# Designing a nanobody against a PadR family regulator

The target is a PadR family transcriptional regulator from Actinomycetes.

Target sequence: MEPDAVHLVGQLRRGALEPCVLAVIAQQPTYGLDLARTLSELGLLESEGTLYPLLSRLRKRNLVTTAWQESPSGPPRRYYHITPAGKTGLATFTQEWGRFRQAVDLVIGDHA

Starting nanobody, numbered sequentially along the chain: QWQLVESGGGLVQAGGSLRLSCTASGFTFSDYRTGWYRQTAGNEREWVAFIGSDGGIFYADSVKGRFTISRDNAKNTVYLQMNSLKPEDTAVYYCAALDDVMGKMLHWGQGTPVTVSS

Predicted complex (target, then binder):
Amino acid sequence: MEPDAVHLVGQLRRGALEPCVLAVIAQQPTYGLDLARTLSELGLLESEGTLYPLLSRLRKRNLVTTAWQESPSGPPRRYYHITPAGKTGLATFTQEWGRFRQAVDLVIGDHA
Amino acid sequence: QWQLVESGGGLVQAGGSLRLSCTASGFTFSDYRTGWYRQTAGNEREWVAFIGSDGGIFYADSVKGRFTISRDNAKNTVYLQMNSLKPEDTAVYYCAALDDVMGKMLHWGQGTPVTVSS
Repeated sequence: MEPDAVHLVGQLRRGALEPCVLAVIAQQPTYGLDLARTLSELGLLESEGTLYPLLSRLRKRNLVTTAWQESPSGPPRRYYHITPAGKTGLATFTQEWGRFRQAVDLVIGDHA
Repeated sequence: QWQLVESGGGLVQAGGSLRLSCTASGFTFSDYRTGWYRQTAGNEREWVAFIGSDGGIFYADSVKGRFTISRDNAKNTVYLQMNSLKPEDTAVYYCAALDDVMGKMLHWGQGTPVTVSS
């Protein structure tokens, strides 16, 4: 992939990261380091540093809440839970993404 | 530079009290989970108490009711008040700062030894 294309894909990844984070949390509550591992394995996260401010913003915006849960090998971990507002935001994004993806595919997806 | 400086350790009789202090420089405690770990010879460090960036306070079962953690954000300092000390509390006590969002260990202090004699 050309360096410019790698940069453009990075911009797209960052733009989609928030709804991906919400979707993972909605499937099952999780803690930050586990979330980072999951997203990195999917190629959706290049750096844990990107996730830190995002989770802080989601919490401030009431799209997620946190709860402390016991850990077998250390202090309690902060688990993230999706809120009703977060579920609504995720549903809205999913609908808009489908429409956007279809439009983009119509224009560029058949040029291969 | 990030620094954590502990003080207040020493020798105390069983049933006595000590107050540990830890002052941070180079960063703001209130943005992080801060607290205390301890280590006895030949063992891994165990957590003792911590306070989250949102003010949530947690204690290990072995110290509940005897130890109290607090934080003074204006002085960038966290305290551990240790009452009703037991010989089992003998350890080197470490101040620590963790990323409260991700849960990653970031910094340790140098440690302050506490000895509780019977």

Every structure and change in binding described here is a computed prediction, not a measurement.

## The binder's CDR2 and CDR3 loops

The first mutant changes D to M at position 54, in CDR2. The thing to know is that it weakens the predicted interaction with the target. A short acid becomes a longer, nonpolar side chain, but neither version can be placed reliably on the target, so contacts cannot explain the loss. The starting sequence remains the working design.

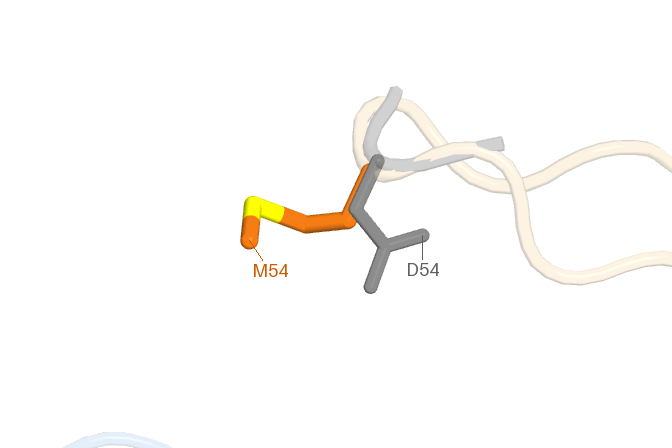
D to M at position 54, with the old binder overlaid on the new placement, the old side chain gray and the new orange; target residues, blue elsewhere, are too distant to draw. Only one of the repeated predictions is pictured each time, with dashes for its possible hydrogen bonds; the discussion ignores those that don't recur across predictions.

Pairing F to N at position 58, in CDR2, with M to F at position 102, in CDR3, compromises predicted affinity. One loop loses an aromatic ring and the other gains one. The binding geometry stays uncertain, and the two effects cannot be separated.

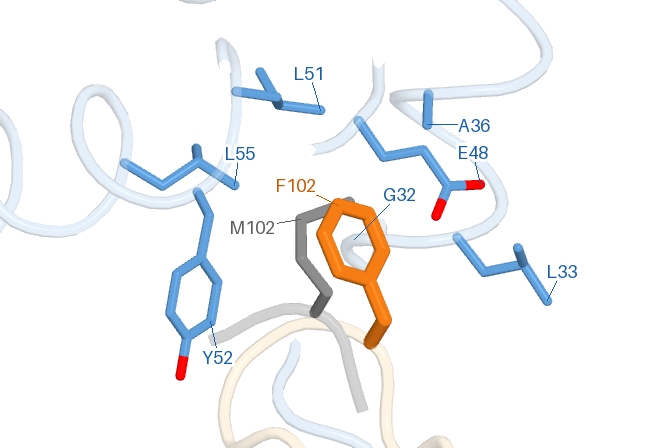
M to F at position 102, with target residues including L33, L51 and Y52.

The computed effect of D to E at position 54 with D to F at position 100, in CDR3, is detrimental. One acid lengthens and another gives way to a ring, again without a dependable structure to interpret.

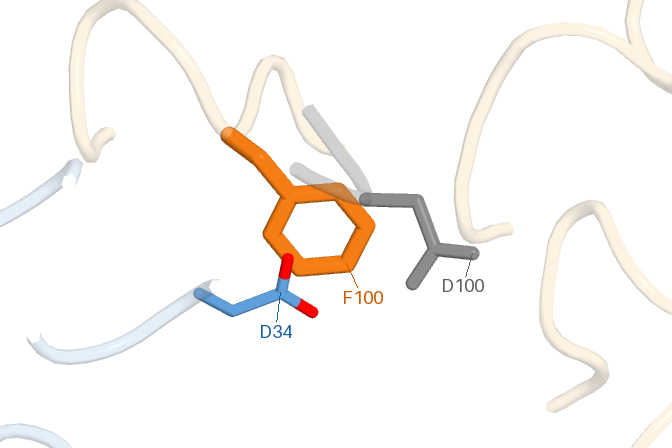
D to F at position 100, with target D34 and the old binder overlaid on the new placement.

Under D to E at position 100 alone, interaction with the target is predicted to be disfavored. The side chain keeps its charge and grows by one methylene, but the placement is too uncertain to show why that matters.

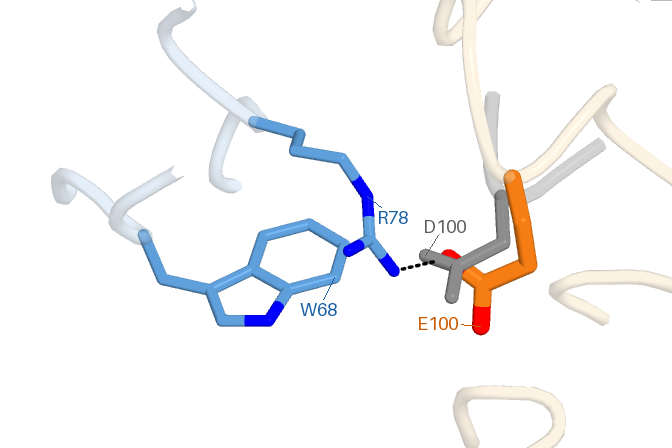
D to E at position 100, with target W68 and R78.

V to Y at position 101 with G to A at position 103 is expected to weaken binding. Both add bulk to CDR3, though no reliable contacts identify a cause. The working design is still the starting sequence.

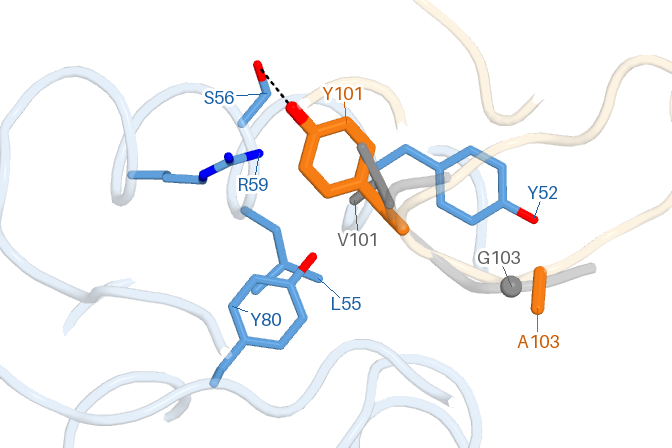
V to Y at position 101 and G to A at position 103, with target residues including Y52, L55 and Y80.

## Aromatic side chains and the tip of CDR3

The thing to know about R to Y at position 33, in CDR1, is that it strengthens the predicted interaction. The binder now has a credible placement: its Y33 rests against target W68 and P75 and hydrogen-bonds to the backbone of target P76. Tryptophan and proline offer ring surfaces that probably suit tyrosine better than a flexible, charged arginine. Y33 joins the working design.

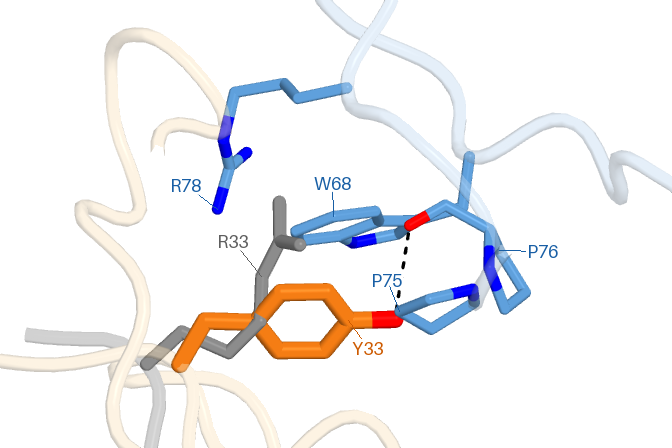
R to Y at position 33, with target W68, P75, P76 and R78.

Changing F to L at position 58 severely compromises predicted affinity. Binder F58 lies against target W68 and P76, whereas the leucine mutant has no trustworthy placement. Leucine is also hydrophobic, which suggests that this surface needs the broad, flat face of a ring. F58 stays.

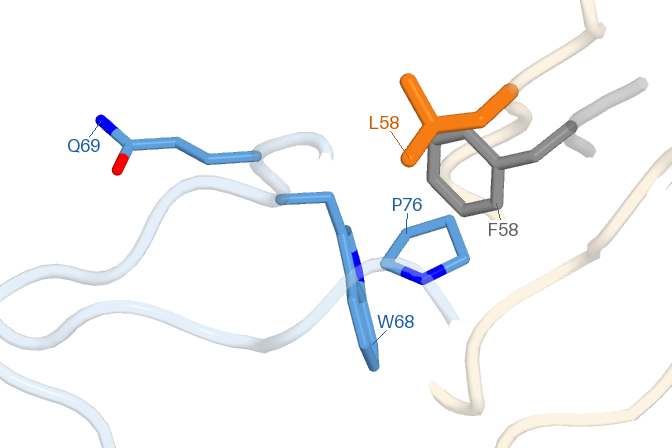
F to L at position 58, with target W68, Q69 and P76.

The effect of M to L at position 102 on modelled binding is favorable. Binder M102 touches target G32, L51 and Y52 and shares a backbone-to-backbone hydrogen bond with target L33. Leucine keeps all of this and adds packing against target L33 and E48. Its compact, branched shape may fit this helical surface more snugly, and it is carried forward.

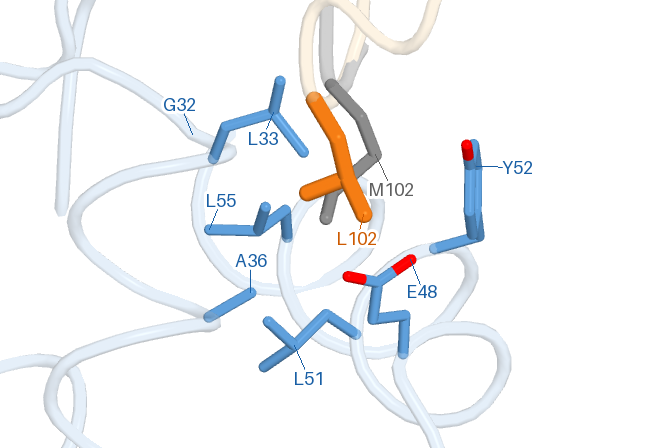
M to L at position 102, with target residues including G32, L33, E48, L51 and Y52.

With F to Y at position 50, in CDR2, the computed interaction is disfavored. Binder F50 contacts target P75, and tyrosine reaches P76 as well. However, binder Y33 trades its hydrogen bond to target P76 for bonding and packing with target R78. Binder W47 also loses its hydrogen bond to the target G74 backbone, and binder D54 its salt bridge to target R78. The added hydroxyl seems to disturb more than it contributes, so F50 stays.

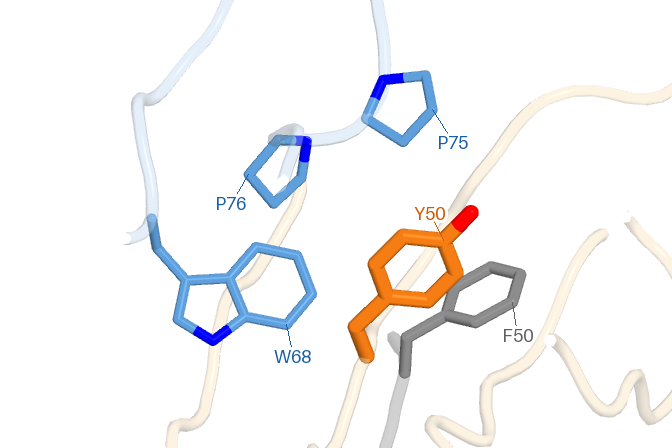
F to Y at position 50, with target W68, P75 and P76.

## Around target W68 and E48

G to S at position 56, in CDR2, with K to R at position 104, in CDR3, is expected to improve binding. Binder G56 has no lasting contact, while serine touches target W68 and hydrogen-bonds to it. Arginine preserves lysine's salt bridge to target E48 and also leans against target L33. Either change could account for the gain, and both enter the working design.

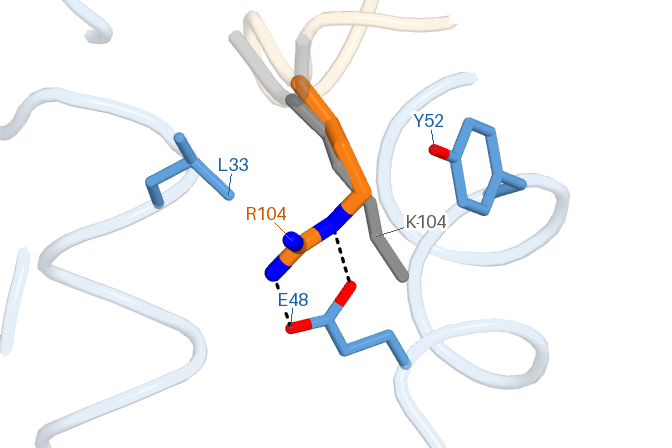
K to R at position 104, with target L33, E48 and Y52.

The thing to know about S to D at position 56 is that it greatly weakens the modelled interaction. Like serine, aspartate touches and hydrogen-bonds to target W68, but binder D54 loses its own hydrogen bond to that residue. The two nearby acids may repel each other, although the contacts only partly explain so large a drop. S56 stays.

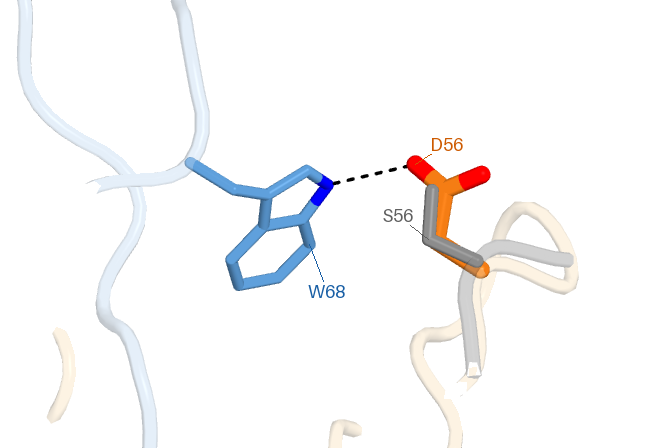
S to D at position 56, with target W68.

Combining G to K at position 52, in CDR2, with L to F at position 102 sharply compromises predicted affinity. Binder G52 only grazes target W68, while binder L102 nestles against the target helices. With both enlarged, the nanobody can no longer be placed with confidence. Crowding at either site is plausible, but F102 appears only in paired changes and cannot be blamed alone.

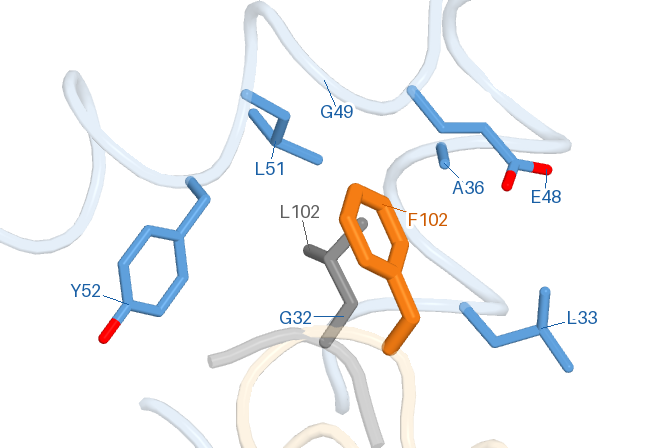
L to F at position 102, with target residues including L33, E48, L51 and Y52.

The predicted effect of F to N at position 58 with R to E at position 104 is strongly detrimental. The mutant removes the ring that meets target W68 and P76, and puts an acid where arginine pairs with target E48. No convincing complex remains. Lost packing and charge repulsion could both contribute, and neither change is kept.

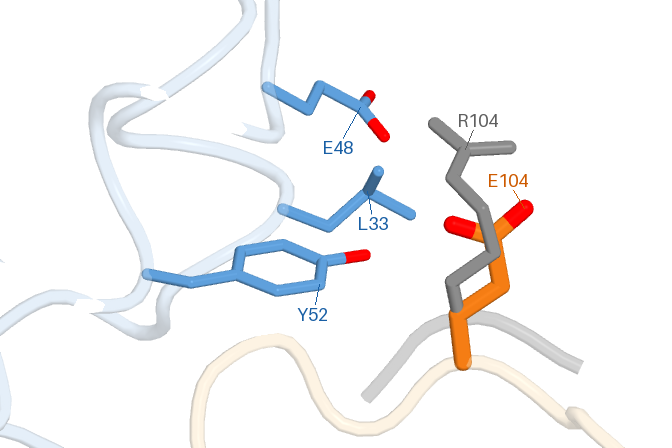
R to E at position 104, with target L33, E48 and Y52.

## Around target R78, Y31 and W68

Under D to W at position 100, the modelled interaction is heavily disfavored. Binder D100 forms a salt bridge and a backbone hydrogen bond with target R78. Tryptophan retains the backbone bond but replaces the charge pairing with packing, and binder Y33 loses its hold on target P75 and P76. The large ring probably unsettles the neighboring contacts as well as removing a useful charge. D100 stays.

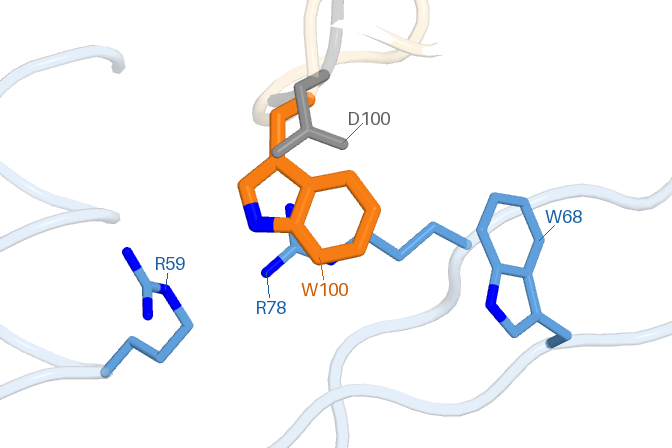
D to W at position 100, with target R59, W68 and R78.

G to K at position 103 is expected to weaken binding substantially. Binder G103 makes a backbone hydrogen bond to target Y31, while the lysine mutant lacks a dependable placement. Glycine allows tight turns and close approaches, which this stretch of CDR3 may need, and it is retained.

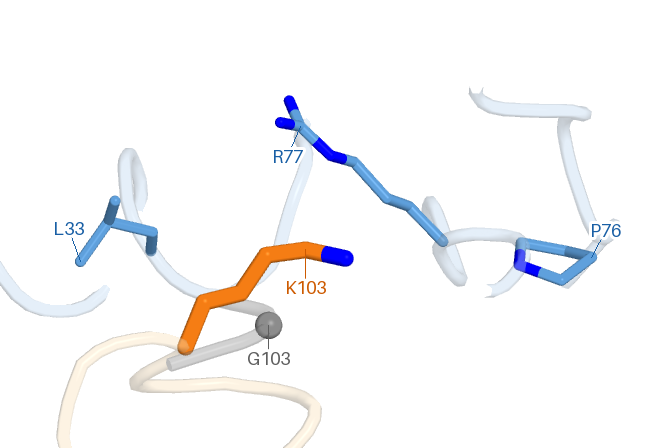
G to K at position 103, with target L33, P76 and R77 and the old binder overlaid on the new placement.

The thing to know about D to S at position 54 is that it weakens the computed interaction. Binder D54 touches and hydrogen-bonds to target W68. Serine makes no persistent contact, and binder S56 lets go of that tryptophan too. The two CDR2 positions appear to support each other, and D54 stays.

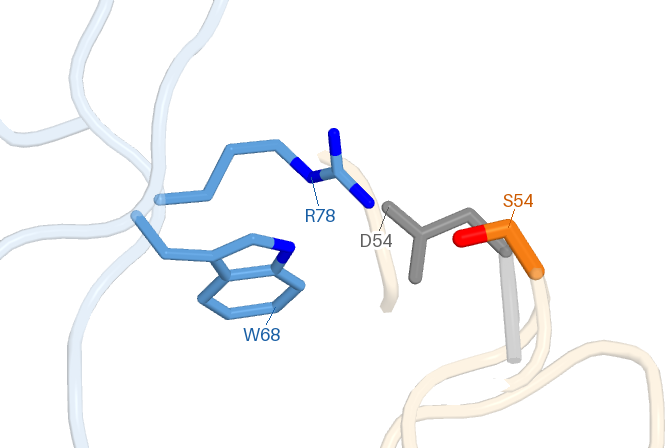
D to S at position 54, with target W68 and R78.

Changing Y to H at position 33 together with G to E at position 52 badly compromises predicted affinity. Binder Y33 spans target W68, P75 and P76, with binder G52 just brushing the tryptophan, whereas the mutant's placement is uncertain. The smaller ring may cover less surface, or glutamate may bring unwelcome bulk and charge. Neither change is kept.

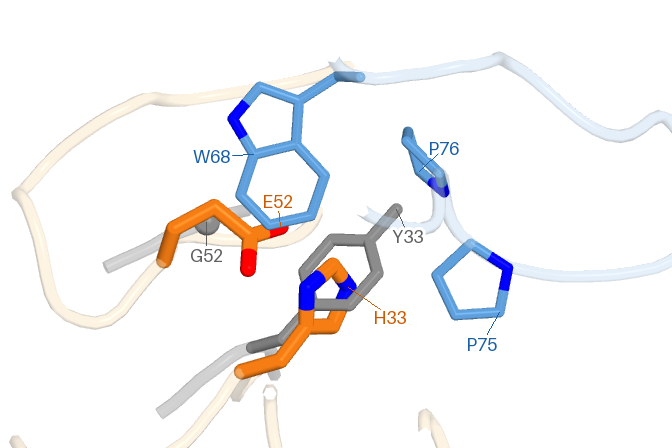
Y to H at position 33 and G to E at position 52, with target W68, P75 and P76.

## The whole interface

The best design overall carries R to Y at position 33, G to S at position 56, M to L at position 102 and K to R at position 104. Its predicted binding is far better than the starting nanobody's, with moderate confidence in the modelled interface.

Final sequence: QWQLVESGGGLVQAGGSLRLSCTASGFTFSDYYTGWYRQTAGNEREWVAFIGSDGSIFYADSVKGRFTISRDNAKNTVYLQMNSLKPEDTAVYYCAALDDVLGRMLHWGQGTPVTVSS

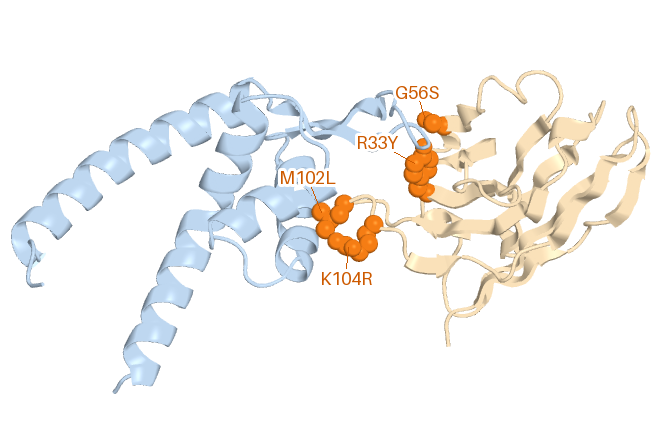
The final complex, with the target pale blue, the binder pale orange and side chains that differ from the start as orange spheres.

The predictions favor a binder that engages two target surfaces. At target W68 and the G74 to P76 loop, they favor aromatic side chains: binder Y33, F50 and F58, supported by framework Y37 and W47. Binder D54 and a small, neutral S56 add hydrogen bonds to target W68.

On the target helices and nearby strands, they favor a CDR3 with hydrophobic V101 and L102 flanked by charges. Binder D100 pairs with target R78, binder R104 pairs with target E48, and binder D99 hydrogen-bonds to target Y52, while glycine suits position 103.

In the binder, the predictions argue against losing the ring at 58, adding a hydroxyl at 50, placing an acid at 56 or a lysine at 103, and replacing the aspartates at 54 and 100. Large charged residues at 52, histidine at 33, phenylalanine at 102 and an acid at 104 also look unpromising, though that evidence comes only from paired changes.